Engineer: The target is a DUF1027 domain-containing protein from Bacillota, and the site is a patch of loops and helix facing an antibody Fv.

The target sequence is: METISIQGKEYELITNHKNGWNPEAFRKRYSDILGKYDYIVGDWGYGQLRLKGFFSDHHPKATNDSKISYLEEYLNEYCNFGCAYFVLRCVNNKRHYTKSRKGKQRERRVYEKR

The starting Fv is: VH: QVQLQESGPGLVAPSQSLSITCTVSGFSLTDHPVNWVRQPPGKGLEWLGMIAPDGKTGYNSALKSRLSISKDNSKSQVFLKMNSLHTDDTARYYCARIQGRRSHYWGQGTTLTVSS VL: DIVLTQSPASLSASVGETVTITCRASGNIDNYLAWYQQKQGKSPQLLVYYASKLKDGVPSRFSGSGSGTQYSLKINSLQPDDFGSYYCQHSEEWSSTFGGGTKLEIK

Analyst: Every structure and binding effect here is computed, and none of these antibodies has been made or assayed. Numbering is sequential along each chain. Initially, loops from both antibody chains surround target Tyr46, while CDR-H3 runs along target Asn76, Glu77 and Phe81.

Engineer: What happens with heavy-chain p.Arg101Glu and light-chain p.Tyr32Phe?

Analyst: The arginine contacts target Leu75, Asn76 and Cys79; the tyrosine lies against target Phe81 and Gly82. The pair is predicted to be neutral, so the parent sequence, the best so far, stays. The glutamate only grazes target Asn76, and the phenylalanine retains Phe81. The Fv shifts, and new contacts with target Arg50 and Tyr78 may offset lost CDR-H3 bonds.

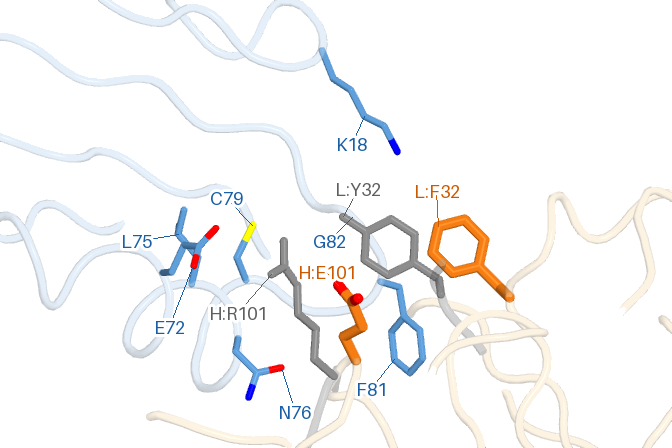
Heavy-chain p.Arg101Glu and light-chain p.Tyr32Phe, old side chains gray and new orange, with target Asn76, Cys79 and Phe81 in blue. In every panel, a dashed line is a polar contact in that particular model; the text follows the consensus of the predictions, so the two can differ.

Engineer: And heavy-chain p.Gly58His with light-chain p.Ser95Pro?

Analyst: Neither original residue touches the target consistently. The predicted effect is strongly negative. No reliable pose emerges, so contacts cannot explain it, though altered loop shape might.

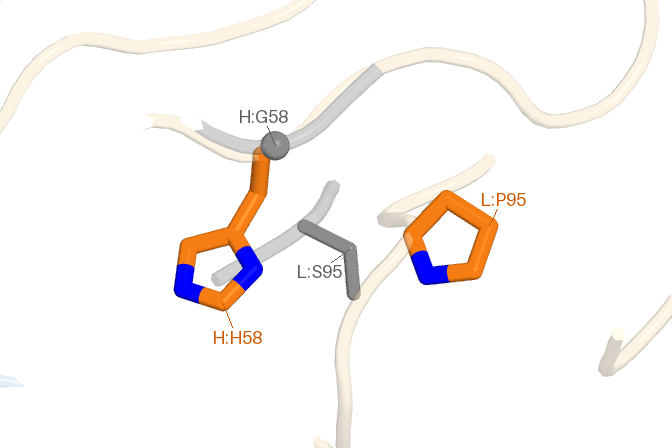
Heavy-chain p.Gly58His and light-chain p.Ser95Pro, overlaid on the parent's pose, with no target residue nearby.

Engineer: What about heavy-chain p.Pro33Asn and light-chain p.Ser91Lys?

Analyst: The proline rests on target Tyr46, and the serine brushes target Phe81. This round is computed to be highly unfavorable, leaving the Fv's placement uncertain. Polar or charged replacements may suit these aromatic neighbors poorly.

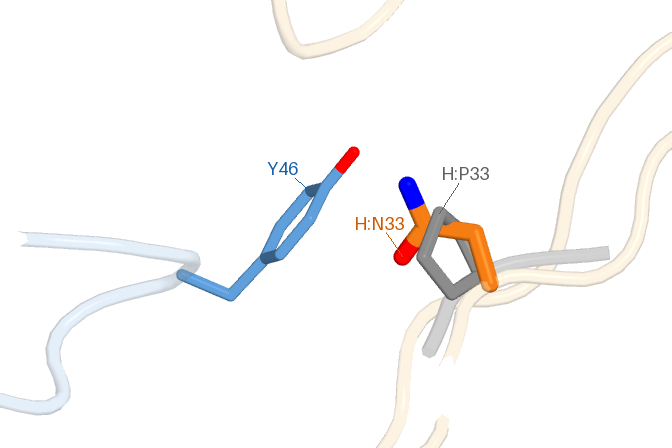
Heavy-chain p.Pro33Asn, overlaid on the parent's pose, with target Tyr46.

Engineer: How do light-chain p.Tyr49Phe and p.Ser91Gly fare?

Analyst: The framework tyrosine sits against target Asn76, and the serine skims target Phe81. The substitutions are predicted to be neutral and are not kept. Both contacts persist, suggesting that neither hydroxyl matters much here.

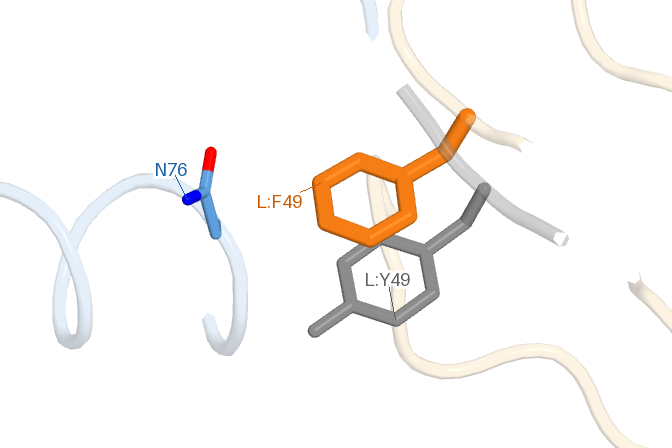
Light-chain p.Tyr49Phe with target Asn76.

Engineer: What of light-chain p.Ile29Phe and p.Glu92Tyr?

Analyst: These CDR-L1 and CDR-L3 positions have no stable target contact. The predicted effect is negative. Without a dependable pose the cause is unclear, although larger rings could crowd the loops.

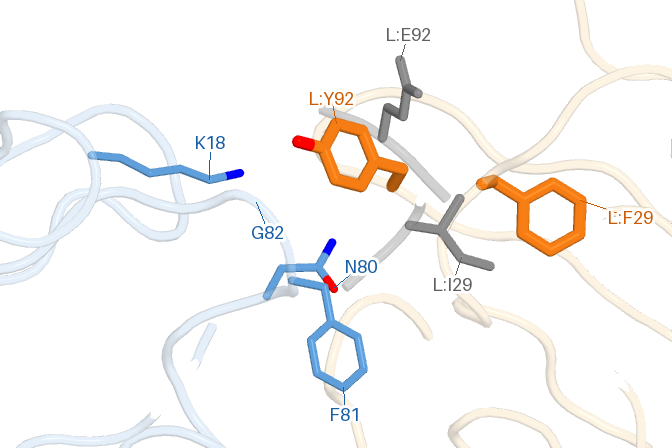
Light-chain p.Ile29Phe and p.Glu92Tyr with target Asn80, Phe81 and Gly82.

Engineer: Suppose heavy-chain p.Arg101Leu accompanies light-chain p.Tyr32Phe?

Analyst: The arginine hydrogen-bonds to target Asn76 and Cys79, and the tyrosine meets target Phe81 and Gly82. The computed effect is negligible, so the parent sequence stands. Leucine scarcely reaches target Asn76, while phenylalanine keeps Phe81. As the Fv moves, CDR-H3 bonds break, perhaps balanced by gains including a salt bridge from heavy-chain Arg97 to target Glu77.

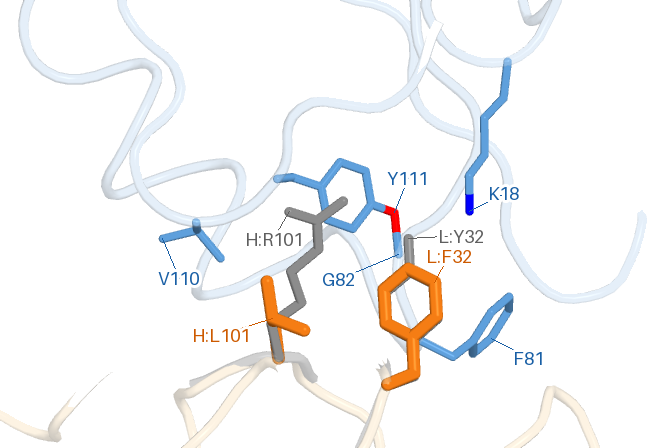
Heavy-chain p.Arg101Leu and light-chain p.Tyr32Phe with target Phe81 and Gly82, the parent overlaid on the new pose.

Engineer: And heavy-chain p.Arg101Leu with light-chain p.Ser91Ile?

Analyst: The arginine lies against target Leu75 and Asn76; the serine just reaches target Phe81. This pair is predicted to be neutral and is set aside. Leucine makes a backbone hydrogen bond to target Asn76, and isoleucine packs against Phe81. That packing may compensate for hydrogen bonds lost at heavy-chain Gln99 and Ser103.

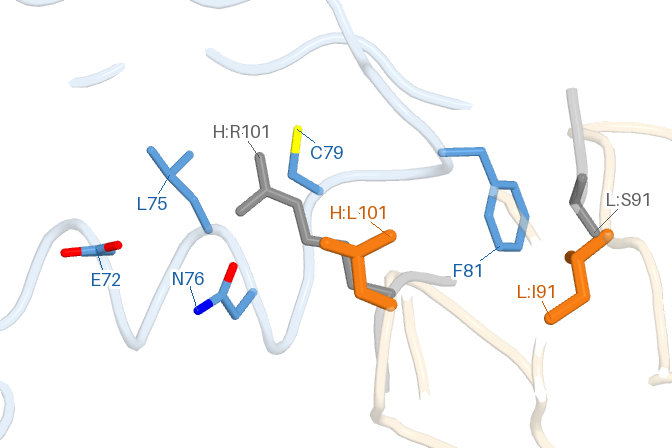
Heavy-chain p.Arg101Leu and light-chain p.Ser91Ile with target Leu75, Asn76 and Phe81.

Engineer: What follows from heavy-chain p.Gln99His and light-chain p.Trp94Phe?

Analyst: The glutamine's backbone bonds to target Phe81, and the tryptophan leans on target Tyr46. The combination is predicted to be deleterious. No trustworthy pose results; either contact might be disturbed.

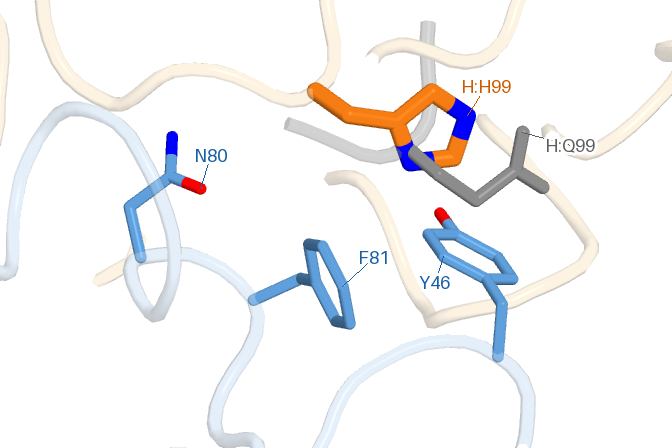
Heavy-chain p.Gln99His with target Tyr46, Asn80 and Phe81.

Engineer: How about heavy-chain p.Gly100Tyr and light-chain p.Trp94Tyr?

Analyst: The CDR-H3 glycine lightly touches target Cys79, Asn80 and Phe81; the tryptophan meets target Tyr46. This round is computed to be highly favorable and becomes the parent sequence. Heavy-chain Tyr100 packs against target Glu77 and Tyr78, while light-chain Tyr94 retains target Tyr46. Heavy-chain His32 gains target Tyr78 and light-chain Tyr32 gains target Asn80, although some earlier contacts disappear. The new CDR-H3 ring plausibly fills space that glycine leaves empty, but either substitution could contribute.

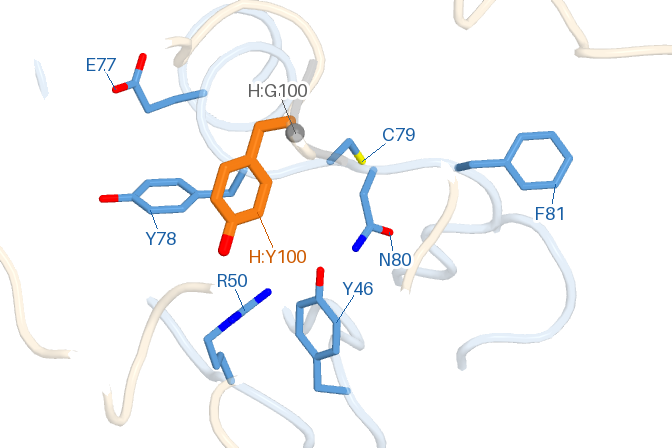
Heavy-chain p.Gly100Tyr with target Arg50, Glu77 and Tyr78.

Engineer: What do heavy-chain p.Tyr100Gly and p.Ser103Gly do?

Analyst: The tyrosine covers target Glu77 and Tyr78, and the serine hydrogen-bonds to that glutamate. The predicted effect is strongly negative. The Fv repositions, heavy-chain Gly100 merely brushes target Asn80, and heavy-chain Gly103 has no lasting contact. Lost packing and a more flexible loop may both matter.

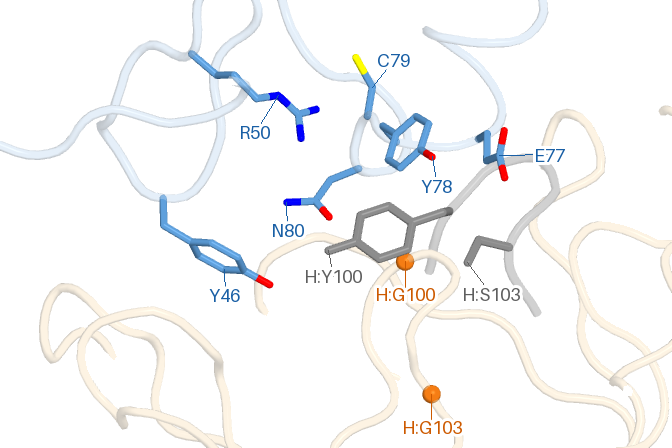
Heavy-chain p.Tyr100Gly and p.Ser103Gly with target Glu77, Tyr78 and Asn80.

Engineer: And heavy-chain p.Tyr100Trp with light-chain p.Tyr94Phe?

Analyst: The first tyrosine lies on target Glu77 and Tyr78, the second on target Tyr46. The pair is predicted to be severely deleterious. Phenylalanine keeps its partner, but tryptophan meets target Asn80 instead. The bulkier ring may fit poorly against the helix, though the missing light-chain hydroxyl could also count.

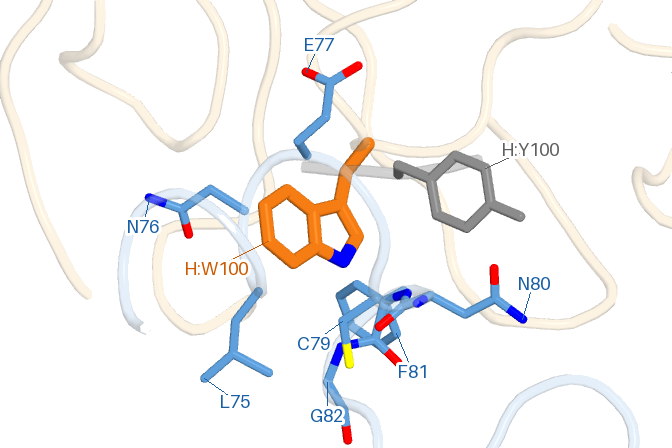
Heavy-chain p.Tyr100Trp with target Glu77, Asn80 and Phe81.

Engineer: What about heavy-chain p.Arg102Thr and light-chain p.Tyr49Phe?

Analyst: The arginine forms salt bridges with target Glu73 and Glu77, and both original residues touch target Asn76. This is computed to be very unfavorable. In a shifted pose, threonine hydrogen-bonds to target Glu77 and phenylalanine loses steady contact. Since the light-chain substitution appears in an earlier neutral pair, losing positive charge beside the acidic residues seems the likelier cause.

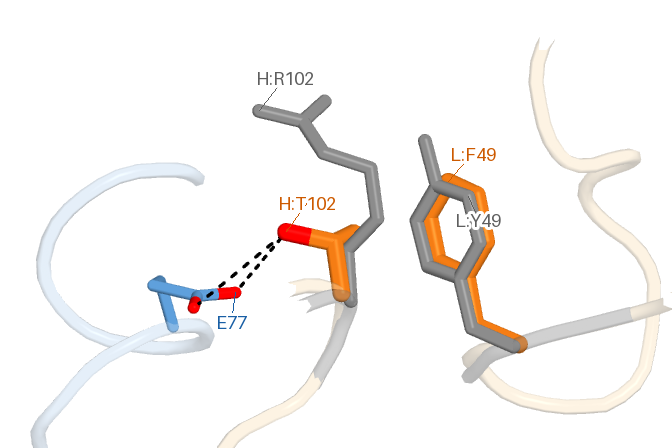
Heavy-chain p.Arg102Thr and light-chain p.Tyr49Phe with target Glu77, the parent overlaid on the new pose.

Engineer: How do heavy-chain p.Arg101Glu and light-chain p.Ser91Val fare?

Analyst: The arginine rests against target Asn76 and Cys79; the serine grazes target Phe81. The predicted effect is sharply negative. Valine packs against target Phe81, but glutamate hardly reaches the arginine's partners, and light-chain Tyr32 loses its packing against target Asn80. The earlier neutral round with this glutamate involves a shifted pose, so perhaps this parent sequence cannot compensate similarly, or valine interferes.

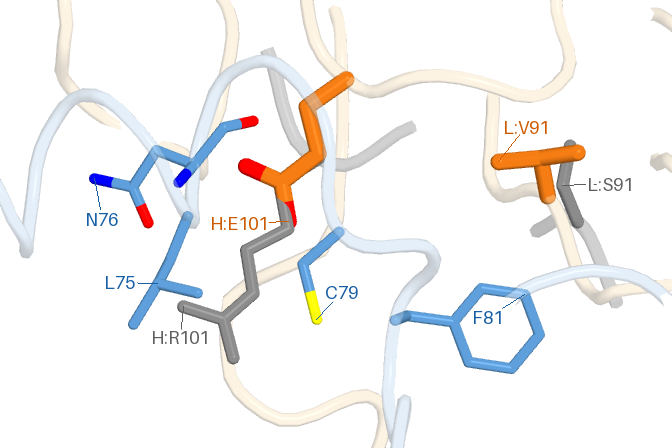
Heavy-chain p.Arg101Glu and light-chain p.Ser91Val with target Asn76, Cys79 and Phe81.

Engineer: What happens with heavy-chain p.Asp31Val and p.Tyr100Thr?

Analyst: The CDR-H1 aspartate skims target Arg50, while the tyrosine covers target Glu77 and Tyr78. These are predicted to be deleterious. Valine makes no consistent contact, and threonine meets target Cys79 instead. Threonine is probably too short to replace the ring, and removing an acid near the target's arginine may add a cost.

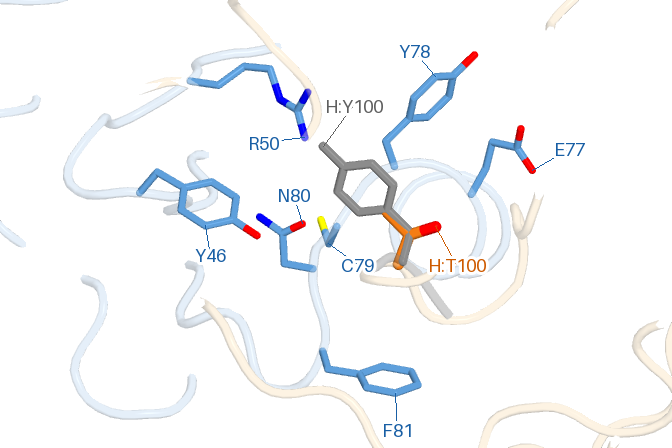
Heavy-chain p.Tyr100Thr with target Glu77, Tyr78 and Cys79.

Engineer: And heavy-chain p.Ser103Asp with light-chain p.Ile29Phe?

Analyst: The serine hydrogen-bonds to target Glu77, and the isoleucine now brushes target Phe81. The round is computed to be unfavorable. Neither replacement holds a contact, and heavy-chain Tyr100 loses its packing against target Glu77. Repulsion between the new aspartate and that glutamate is a plausible contributor.

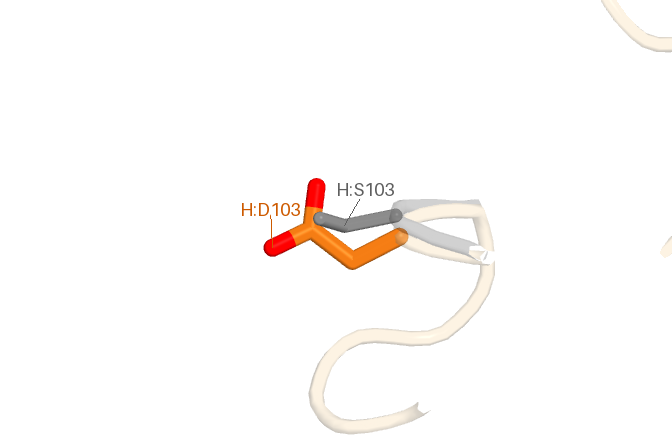
Heavy-chain p.Ser103Asp, the parent overlaid on the new pose, with no target residue nearby.

Engineer: What of heavy-chain p.Ala52Pro and light-chain p.Tyr32Phe?

Analyst: The CDR-H2 alanine touches target Tyr46. The tyrosine lies against target Asn80 and Phe81, hydrogen-bonding to the former's backbone. The pair is predicted to be beneficial, and both enter the parent sequence. Proline keeps target Tyr46, and phenylalanine keeps only Phe81. These contacts do not explain the gain, though proline may stiffen its loop in a suitable shape.

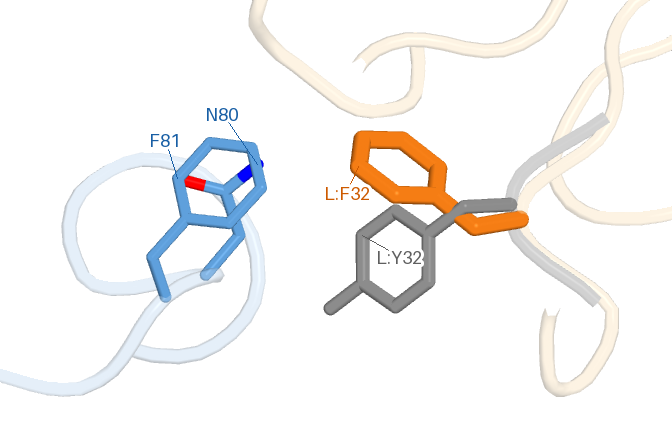
Light-chain p.Tyr32Phe with target Asn80 and Phe81, the previous parent overlaid on the new pose.

Engineer: How about heavy-chain p.Tyr100Phe and p.Ser103Gly?

Analyst: The tyrosine now hydrogen-bonds to target Arg50 besides covering Glu77 and Tyr78; the serine's backbone bonds to target Glu77. The predicted effect is strongly negative. The Fv shifts, phenylalanine moves to target Asn80, glycine disengages, and heavy-chain Asp31 loses target Arg29 and Arg50. The tyrosine's hydroxyl may anchor its ring, but the glycine could also loosen the loop.

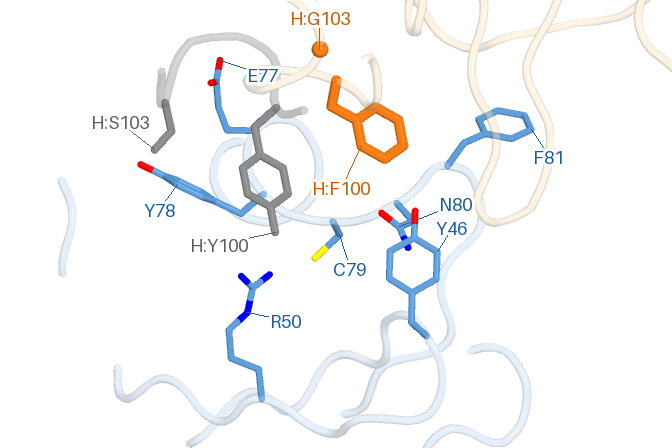
Heavy-chain p.Tyr100Phe and p.Ser103Gly with target Arg50, Glu77, Tyr78 and Asn80.

Engineer: Which design comes out best overall?

Analyst: It carries heavy-chain p.Ala52Pro and p.Gly100Tyr with light-chain p.Tyr32Phe and p.Trp94Tyr. It is computed to be far more favorable than the start, with moderate confidence in its interface.

Its sequence is: VH: QVQLQESGPGLVAPSQSLSITCTVSGFSLTDHPVNWVRQPPGKGLEWLGMIPPDGKTGYNSALKSRLSISKDNSKSQVFLKMNSLHTDDTARYYCARIQYRRSHYWGQGTTLTVSS VL: DIVLTQSPASLSASVGETVTITCRASGNIDNFLAWYQQKQGKSPQLLVYYASKLKDGVPSRFSGSGSGTQYSLKINSLQPDDFGSYYCQHSEEYSSTFGGGTKLEIK

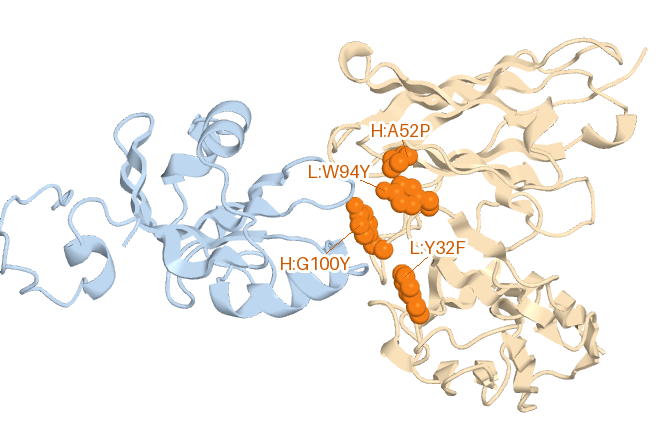
The final complex, target pale blue and Fv pale orange, with side chains that differ from the start as orange spheres.

Engineer: What does this target want from a binder?

Analyst: The predictions favor tyrosine at heavy-chain 100, packing against target Glu77 and Tyr78 and hydrogen-bonding to Arg50. Beside it they favor heavy-chain Arg101, Arg102 and Ser103 along target Asn76 and Glu77, although the final hydrogen bonds there largely use the antibody's backbone. Acidic heavy-chain Asp31 pairs with target Arg29. Rings suit the target's aromatic loop residues: heavy-chain Pro33, Pro52 and Pro53 and light-chain Tyr94 around target Tyr46, and light-chain Phe32 against target Phe81.

With heavy-chain Tyr100 in place, the predictions argue against replacing it, even with another aromatic, removing the neighboring arginines, or putting glycine or aspartate at heavy-chain 103. Because every round pairs substitutions, each single-position preference remains an inference.